# Minibinder substitutions against S-adenosylmethionine synthase

The binder covers a patch of eukaryotic S-adenosylmethionine synthase where strands of a sheet lie beside a short stretch of helix. The structures and outcomes on this page were all computed; nothing here has been checked at the bench.

Target sequence: MSANGVNGTGRHYNEGTFLFTSESVGEGHPDKIADQVSDAILDACLAEDPLSKVACETATKTGMIMVFGEITTKAKLDYQKVVRKAVQDIGYDDSSKGFDYKTLNLLVAIEEQSPDIAQGLHYEQALEQLGAGDQGIMFGYATDETPELFPLTLLFAHKLNAAMSAARRDGSLPWLRPDTKTQVTIEYKHDNGAVIPLRVDTVVVSAQHSEQITTEQLRKEIKEKIIQKVIPEKYLDDKTIYHVSNVQSLVSTAAANPSTDPALWPLHHRWSPG

Starting design, a 64-residue minibinder: GINLLQEDPDVRRIIIEFLRRAAKAKSDEEKERIGEEVAKKSKNPESLAAWFKMLVADGLYVKV

Backbone model:
């Protein structure tokens, strides 16, 4: 967290407090699909040829995955099998979810290069760090409540996505689908150089779901079974704001026009720079 | 349709250029402009530009 510029709109609630927000995405979000597909190709290459040089990028759109770049390897990959397995493992098994590993369209535009040009593993490690790196927390908060030393906002945002994935997989919330995104805003105060989390101000959950539940059920179930299970009760109060909605913008074309869905407000804010 | 585009090496290079530049674009409008520009290198620029535009409309996300 930047000490002075946490957010231009996250004005302190006056009197020595301020708001800080973190965002995290679930395994079915396009960013994580791309990571997992690229990692699967890299892993498959290295399993057969540890000297592989893989500069493989991934693009997605609804119903399609494109892999492209340059690969120097002795490995003989079945790209269809490798990519479709990665998508299957995420949980995309029906076109109504936006992807179905059985029927998605896969474009492979990889140029293979001679193995004699191999430059060692240093290049591949640099690409892996660049492509696998999380958004760095440039300014960390140390709290005694986070053993991972992440900001509490990021920890909660991540745990919300993990809890939704677990509930989808174990069948307790079987209407959940893999594409999720969360944002958690916490009110903090400064206290003699320390930064103390006071309360959760806002929780935003965008969750892909099947038609078998209503919007009202979605909001109730996510609040009760995900949010209240992940976030300690001491941080929640009757002023905490909850935005829970369908995930439309995570796999669809970004629009320049404002969204009318309150749960998409962070995405709407980015798309309405006015 | 899409498999034929994969098999033409010239079209493949044009697609890769589009995707790499689109990854750095800050708006869908910029992605569409890039698509029109890059497609001019092909034998069928109008068809390829239209295809790039459809990718953008369908939520194209590129990670490089």
């Amino acid at each position: 967290m930047s000490a002075n510029g946490v957010n231009g709109t996250g004005r302190h609630y006056n009197e020595g407090t301020f708001l800080f927000t973190s965002e995290s995405v679930g395994e079915g979000h396009p960013d994580k699909i791309a990571d997992q597909v690229s990692d699967a190709i890299l892993d498959a290459c290295l399993a057969e040829d540890p000297l592989s040089k893989v500069a493989c990028e991934t693009a997605t759109k609804t119903g399609m995955i494109m892999v492209f770049g340059e690969i120097t390897t002795k490995a003989k990959l079945d790209y269809q099998k490798v990519v479709r397995k990665a998508v299957q493992d995420i949980g995309y098994d029906d076109s109504s979810k936006g992807f179905d590993y059985k029927t998605l369209n896969l474009l492979v535009a990889i140029e293979e290069q001679s193995p004699d040009i191999a430059q060692g593993l240093h290049y591949e490690q640099a690409l892996e760090q660049l492509g696998a790196g999380d958004q760095g927390i440039m300014f960390g908060y140390a709290t005694d409540e986070t053993p991972e030393l992440f900001p509490l906002t990021l920890l909660f945002a991540h745990k919300l996505n993990a809890a939704m994935s677990a509930a989808r997989r174990d069948g307790s919330l079987p209407w959940l689908r893999p594409d999720t995104k969360t944002q958690v805003t916490i009110e903090y105060k400064h206290d003699n150089g320390a930064v103390i989390p006071l309360r959760v101000d806002t929780v935003v959950v965008s969750a892909q779901h099947s038609e078998q539940i209503t919007t009202e059920q979605l909001r109730k179930e996510i609040k009760e079974k995900i949010i209240q299970k992940v976030i300690p009760e001491k941080y929640l109060d009757d002023k905490t704001i909850y935005h829970v909605s369908n995930v439309q913008s995570l796999v669809s074309t970004a629009a320049a026009n404002p969204s009318t869905d309150p749960a998409l407000w962070p995405l709407h804010h980015r798309w309405s720079p006015g | 349709g899409i498999n034929l585009l994969q098999e033409d090496p010239d079209v493949r290079r044009i697609i890769i250029e589009f995707l790499r530049r689109a990854a750095k674009a800050k708006s869908d409008e910029e992605k569409e402009r890039i698509g029109e520009e890059v497609a001019k290198k092909s034998k069928n620029p109008e068809s390829l530009a239209a295809w790039f535009k459809m990718l953008v409309a369908d939520g194209l996300y590129v990670k490089v």

The target's patch has a greasy middle (M64, M66, F68, L107, A109) with charges around it: D31 and D35 on the helix, E57 and E70 on the strands, and K61 towards one end. In the starting design, the binder's helix 1 lay over the middle with R12, I16, L19 and R20. Its last strand, Y61 to K63, paired backbone to backbone with target residues T58 and T60. Helix 3 added W51 against L107, and L55 and D58 against K61.

## L55I, Y61R, V62R

The first mutant changed the end of helix 3 and the last strand. L55 had rested on the target's K61. Y61 had covered P30 and D31, with an H-bond to D31 and a backbone pairing with T60. V62 had sat against A59 and F68.

Together, the three substitutions are predicted to impair binding, by a large margin. The model could not place this mutant confidently, so there are no new contacts to read. A likely contributor is the charge at position 62, where a small greasy side chain had faced A59 and F68. The starting design remained the current lead.

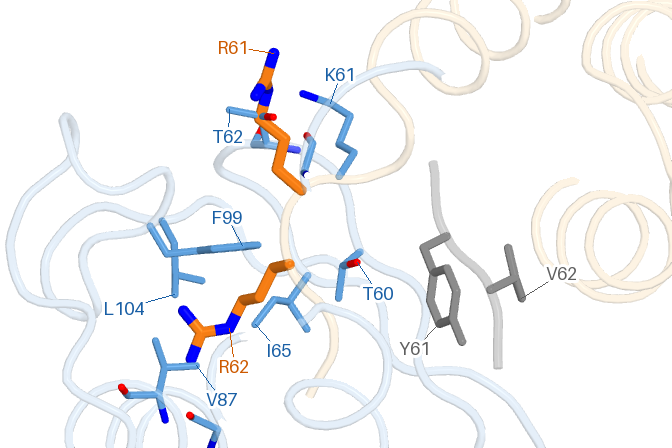
Close-up of Y61R and V62R laid onto the earlier design's pose, with old side chains gray, new ones orange and target residues, including T60, K61 and T62, blue. Each close-up shows one of several predicted models, with close polar atoms joined by dashes; the text follows the consensus of the predictions, so the two can differ.

## L19E

L19 sits mid-helix 1, and in the current lead it was pressed against the target's M66 and F68. This mutant swapped it for glutamate and changed nothing else.

Scored L19E. Predicted verdict: large loss. No reliable placement on the target came out of the model. The likely reason is that a negative charge was put where M66 and F68 offer only greasy surface. L19 was kept.

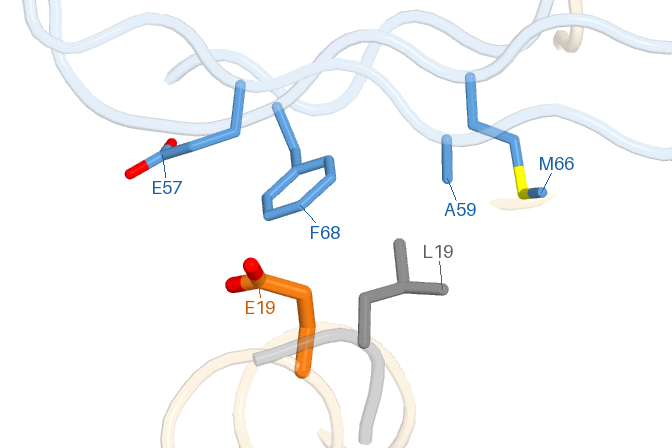
Close-up of L19E laid onto the earlier design's pose, with target residues E57, A59, M66 and F68.

## L19E, D28R, G59Q

Here L19E came with two substitutions at the margins. D28, on helix 2, had no lasting contact with the target, and G59, in the loop before the last strand, only grazed T60 and K61.

[L19E, D28R, G59Q] predicted binding outlook: likely strongly negative. Again the pose was too uncertain to give contacts. L19E alone had already been predicted to cost a great deal, which may be enough to explain this result; D28R and G59Q cannot be judged from it. None of the three was carried forward.

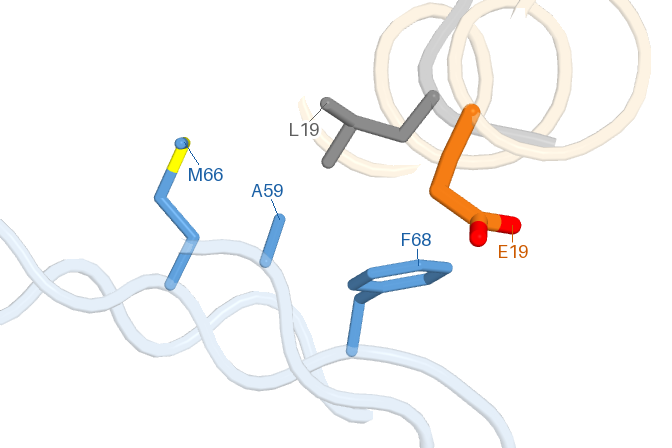
Close-up of L19E laid onto the earlier design's pose, with target residues A59, M66 and F68.

## I16R

I16 is one helical turn before L19. In the current lead it filled the space over the target's F68 and A109. The mutant put arginine there.

I16R is, by prediction, a large loss for binding. The model lost its confident fit, leaving no contacts to compare. The likely problem is a long, charged side chain in place of a compact greasy one beside F68 and A109. I16 stayed.

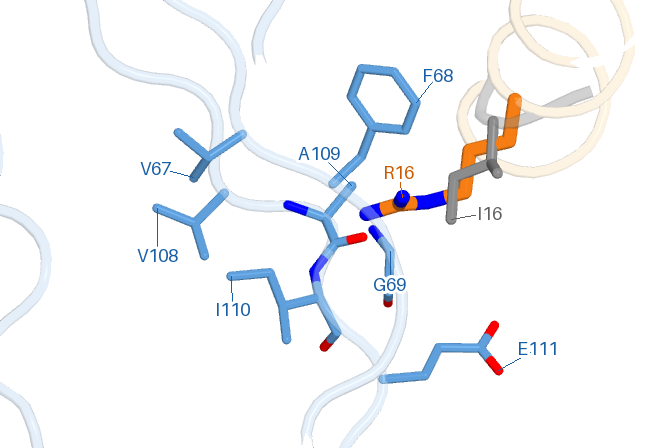
Close-up of I16R laid onto the earlier design's pose, with target residues including F68, G69, A109 and E111.

## R12K

R12 lies near the start of helix 1, where its side chain rested on the target's A109. The substitution kept the positive charge but changed the shape of the group carrying it.

R12K is predicted to be a gain for binding. In the shifted pose, K12 touched A109, I110 and E111, and its side chain made an H-bond to the backbone of I110. Nearby, R13 now met E111, and I16 gained contact with G69 and E111. Lysine's slimmer end may have suited this spot better than arginine's broad one. R12K was carried forward and became the current lead.

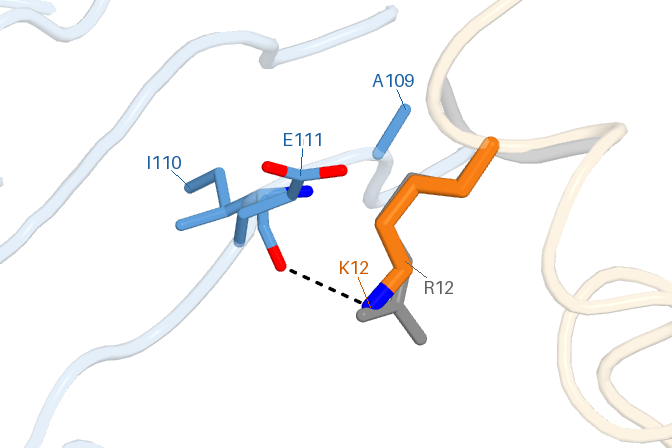
Close-up of R12K, with the old binder laid onto the new pose and target residues A109, I110 and E111.

## Q6F, R33K, G35A

Q6 is in the loop before helix 1. It had touched L107 in the starting design, but in the current lead it had no lasting contact. R33 and G35, both on helix 2, had none either.

Scored Q6F, R33K, G35A. Predicted verdict: gain. F6 now lay against the target's L107, while K33 and A35 still made no steady contact. An aromatic ring on greasy L107 is a plausible source of the gain, but the three substitutions were never separated, and the helix 2 changes may have helped the binder itself. All three were carried forward into a new current lead.

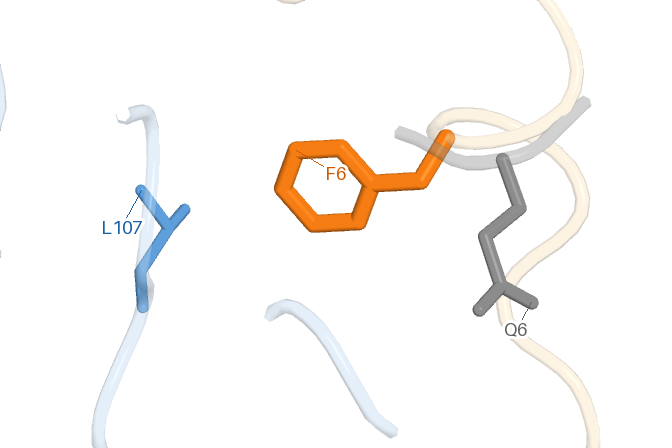
Close-up of Q6F, with the old binder laid onto the new pose and target residue L107.

## L5I, I16T, S47A

L5, in the first loop, had been in contact with the target's W265. I16 covered F68, G69 and A109. S47, on helix 3, made no steady contact.

[L5I, I16T, S47A] predicted binding outlook: likely strongly negative. The mutant had no confident pose to inspect. Threonine is more polar than isoleucine and fills less greasy space, so I16T is a reasonable suspect, though the trial does not isolate it. The current lead was unchanged.

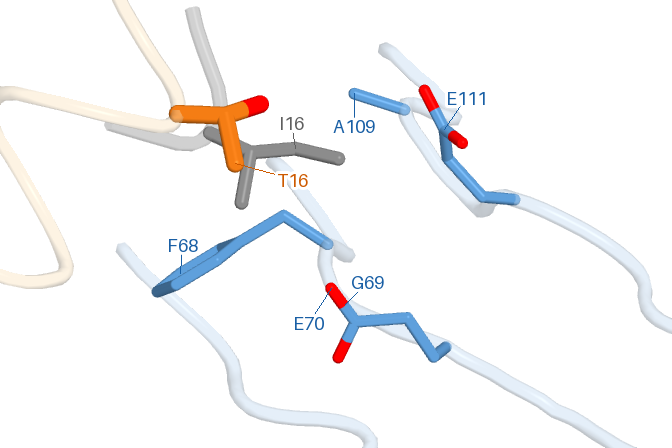
Close-up of I16T laid onto the earlier design's pose, with target residues F68, G69, E70, A109 and E111.

## F6Q, S47P, Y61K

This mutant returned position 6 to glutamine, put proline at position 47 and replaced Y61. In the current lead, F6 touched L107, S47 touched nothing steadily, and Y61 covered P30 and D31, with an H-bond to D31 and a backbone pairing with T60.

F6Q, S47P and Y61K together are a predicted loss for binding, a plain one rather than a collapse. Q6 had no lasting contact, and P47 only brushed P266. K61 kept the backbone pairing with T60 but lost P30 and D31, and neighboring K63 moved off D31 towards D35. The loss of ring contacts at positions 6 and 61 probably mattered, in unknown shares. None of the three was kept.

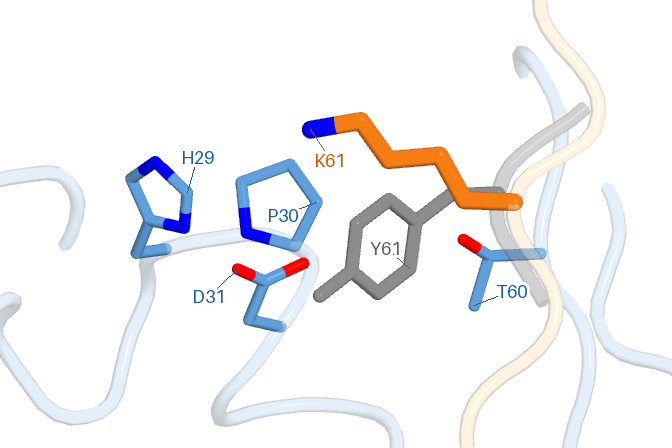
Close-up of Y61K, with target residues H29, P30, D31 and T60.

## I2N, L48Y, K63R

K63, in the last strand, had salt bridges with the target's D31 and D35, lay along A34 and paired through its backbone with T58. I2, near the start of the chain, and L48, on helix 3, had no steady contact with the target.

The set of I2N, L48Y and K63R is predicted to impair binding, and heavily. No trustworthy pose was found. K63R keeps the charge, so charge alone does not explain the result; arginine's bulkier end may fit less well between the aspartates, but the other two substitutions could equally be at fault. The current lead stood.

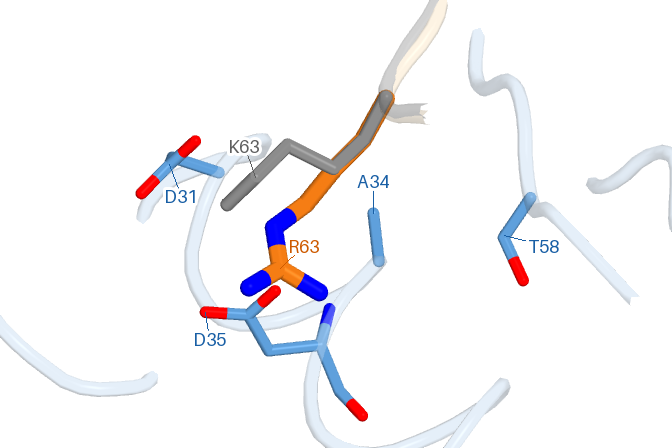
Close-up of K63R laid onto the earlier design's pose, with target residues D31, A34, D35 and T58.

## L4F, L48K, K63R

K63R was tried again in different company. L4, in the first loop, and L48 had no steady target contact, while K63 still bridged D31 and D35.

Scored L4F, L48K, K63R. Predicted verdict: large loss. The model again failed to settle on a pose. K63R is common to both failed sets, which raises suspicion of it without proving the case, since position 48 also changed each time. K63 was retained.

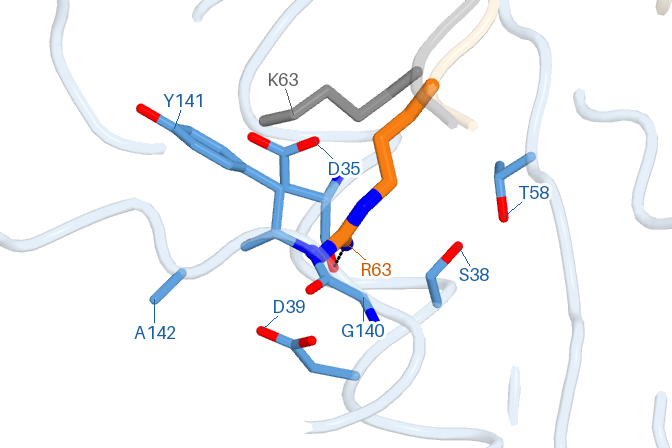
Close-up of K63R, with target residues including D35, S38, D39 and T58.

## L19W, L60I, K63Y

L19 now rested on the target's F68. L60, just before the last strand, brushed A59, T60, K61 and M66. K63 held its salt bridges with D31 and D35.

[L19W, L60I, K63Y] predicted binding outlook: likely strongly negative. No contacts could be assigned with confidence. K63Y removes the positive charge facing two aspartates, which probably hurt, although the much larger tryptophan at position 19 may have done so too. All three positions kept their old residues.

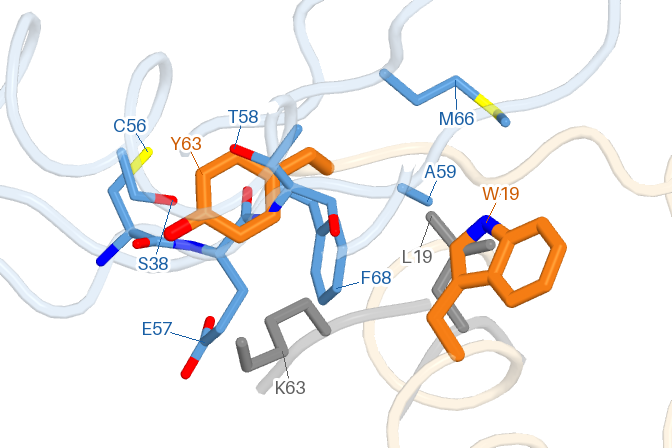
Close-up of L19W and K63Y laid onto the earlier design's pose, with target residues including E57, T58, M66 and F68.

## L55M, D58N, V62A

L55, on helix 3, touched the target's K61 and M66. D58, at the end of that helix, made a salt bridge with K61. V62 sat on A59 and F68.

L55M, D58N and V62A together are a large predicted loss for binding. The model gave no dependable pose. Asparagine is similar in size to aspartate but uncharged, so losing the attraction to K61 is a likely factor; V62A also removed greasy surface. The set does not divide the blame, and the current lead was left as it was.

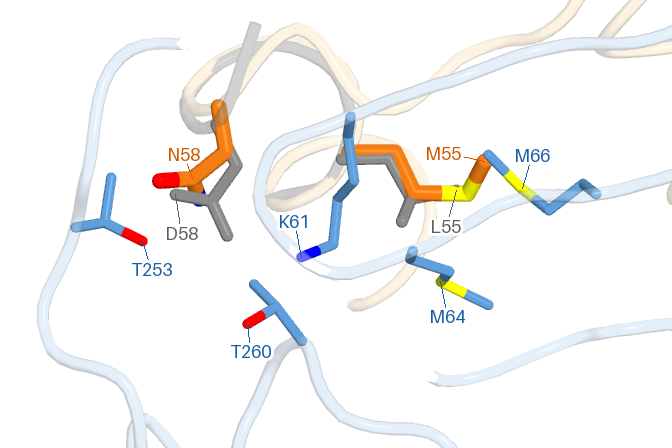
Close-up of L55M and D58N laid onto the earlier design's pose, with target residues including K61, M64, M66 and T253.

## I2V

I2 had touched M64 and L107 in the starting design, but in the current lead it had no steady contact. This single substitution trimmed it slightly.

I2V is predicted to impair binding, to a plain degree. The pose shifted, and V2 only skimmed the target's Q80 and L106. These contacts do not explain the result. I2 was kept.

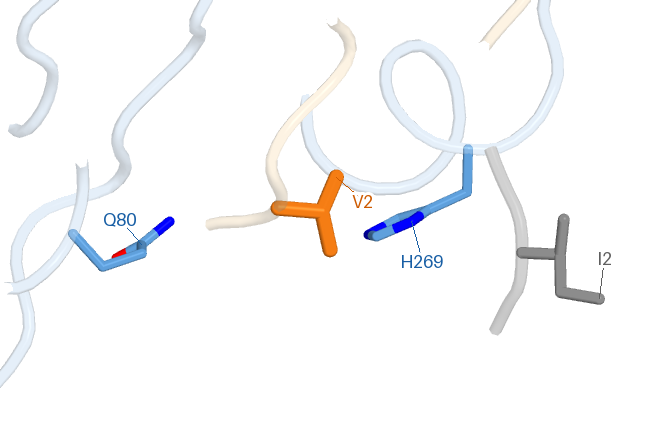
Close-up of I2V, with the old binder laid onto the new pose and target residues Q80 and H269.

## I16F, N44I, G59D

I16 still covered the target's F68, G69 and A109. N44, in the loop before helix 3, had no steady contact, and G59 grazed T60 and K61.

Scored I16F, N44I, G59D. Predicted verdict: large loss. No confident placement emerged. Phenylalanine is greasy but larger than isoleucine, so it may have been too big for the space at position 16; the other two substitutions leave that uncertain. None was carried forward.

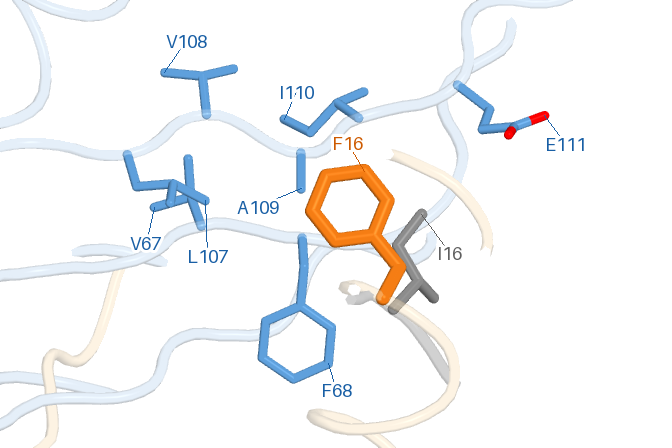
Close-up of I16F laid onto the earlier design's pose, with target residues including F68, L107, A109 and E111.

## F6L, G59H, L60Y

F6 lay on the target's L107. G59 and L60 made only light contact, G59 with T60 and K61, and L60 with A59, T60, K61 and M66.

[F6L, G59H, L60Y] predicted binding outlook: likely strongly negative. Yet the mutant had a readable pose with several new contacts. L6 touched L107 and A109, Y60 covered K61, M64 and M66, and the side chain of R20 made an H-bond to the backbone of A55. H59 had no steady contact, and L55 moved off K61. The lost L55 contact seems too small to account for the size of the drop, so the contacts leave it largely unexplained. The current lead held.

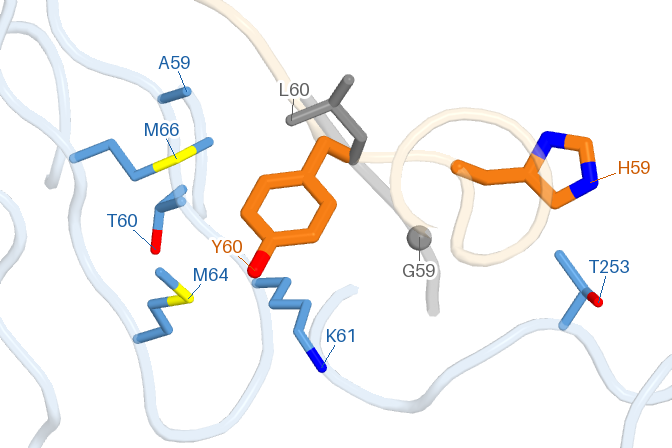
Close-up of G59H and L60Y, with target residues including T60, K61, M64 and M66.

## L5D, K31M, V62I

L5 had been in contact with the target's W265. K31, on helix 2, made no steady contact. V62, in the last strand, sat on A59 and F68.

L5D, K31M and V62I together are a predicted gain for binding. I62 stayed on A59 and F68, while D5 and M31 had no lasting contact. K12 lost its H-bond to the backbone of I110, so the gain came despite fewer listed contacts. Isoleucine's slightly larger greasy side chain may have helped at position 62, but no trial isolates it. All three substitutions were carried forward into a new current lead.

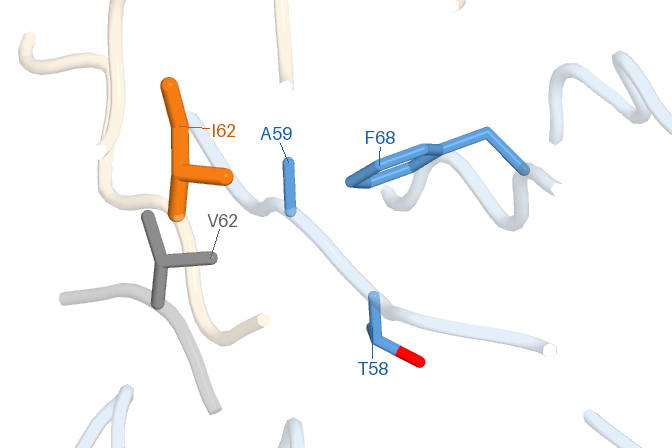
Close-up of V62I, with target residues T58, A59 and F68.

## R13K

R13, on helix 1 beside K12, barely reached the target's E111. The substitution exchanged one positive residue for another.

R13K is predicted to make no real difference to binding. The pose shifted, and K13 formed a salt bridge with E111. That contact probably adds little, since both residues offer E111 the same charge. R13 stayed in the current lead.

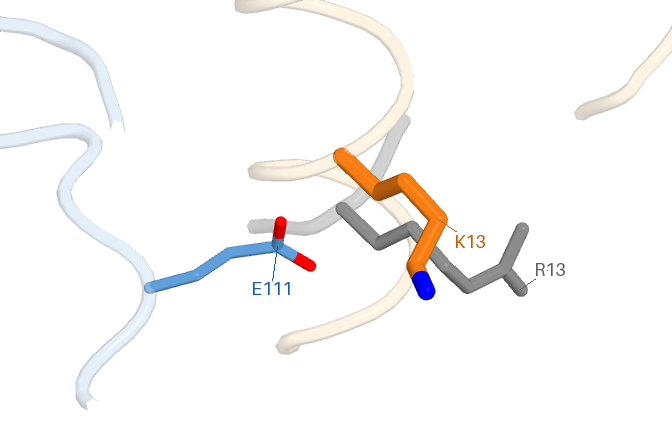
Close-up of R13K, with target residue E111.

## L60W, I62H, K63H

This mutant rewrote much of the last strand. L60 brushed A59, T60, K61 and M66; I62 sat on A59 and F68; K63 bridged D31 and D35 and paired through its backbone with T58.

Scored L60W, I62H, K63H. Predicted verdict: large loss. The binder took up a different pose. W60 lay on the target's W271, H62 only grazed E57, and H63 only grazed C56 and E57. The greasy contact at 62 and the salt bridges at 63 were both gone, which probably accounts for much of the loss. The current lead was not replaced.

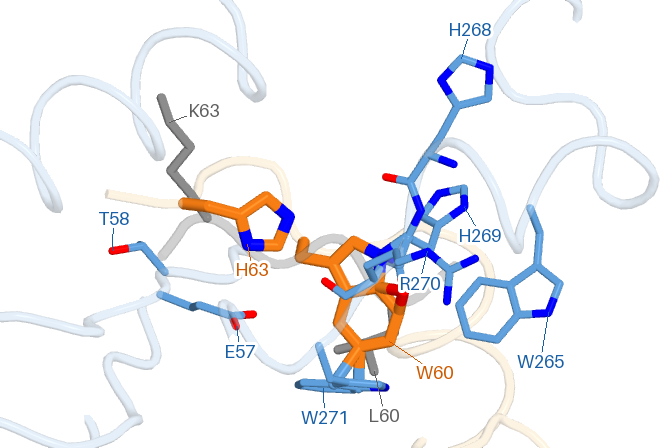
Close-up of L60W and K63H, with target residues including E57, T58, W265 and W271.

## Final design

The best design was the one set by L5D, K31M and V62I, which also carries R12K, Q6F, R33K and G35A. It was predicted to be far better than the starting design.

Final sequence: GINLDFEDPDVKRIIIEFLRRAAKAKSDEEMEKIAEEVAKKSKNPESLAAWFKMLVADGLYIKV

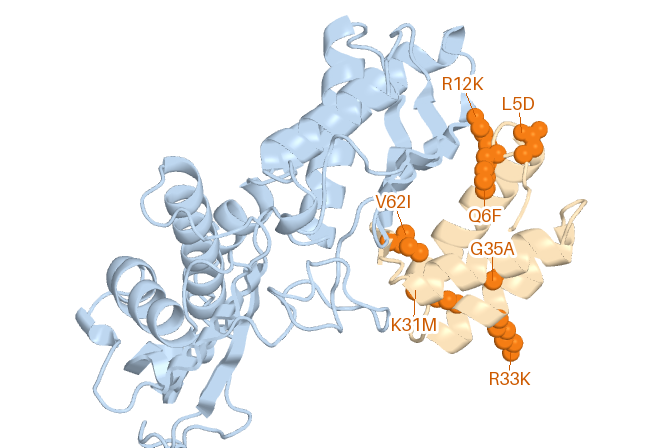
The whole final complex, with the target pale blue, the binder pale orange and the side chains that differ from the start shown as orange spheres.

## What this target wants from a binder

The predictions favor a greasy face on helix 1 over the target's F68 and A109. Charge failed there in single substitutions at positions 16 and 19. Larger or more polar replacements failed too, but only in groups. Isoleucine at 16 and leucine at 19 are the safest choices. At position 12, lysine was favored over arginine; at 13, either served.

In the last strand, the predictions favor Y61 over P30 and D31, a branched greasy residue at 62 against A59 and F68, and lysine at 63 facing D31 and D35. Every replacement of Y61 or K63 came in a losing set, though never alone. D58 opposite K61 and L55 beside it look worth keeping on similar, equally shared evidence.

Phenylalanine at position 6 is a reasonable partner for L107, with the same doubt. I2 is best left alone, for reasons the contacts do not show. Above all, the predictions advise against putting charge over the greasy middle, taking the positive charge away from the aspartates, or counting new contacts as proof of a better binder.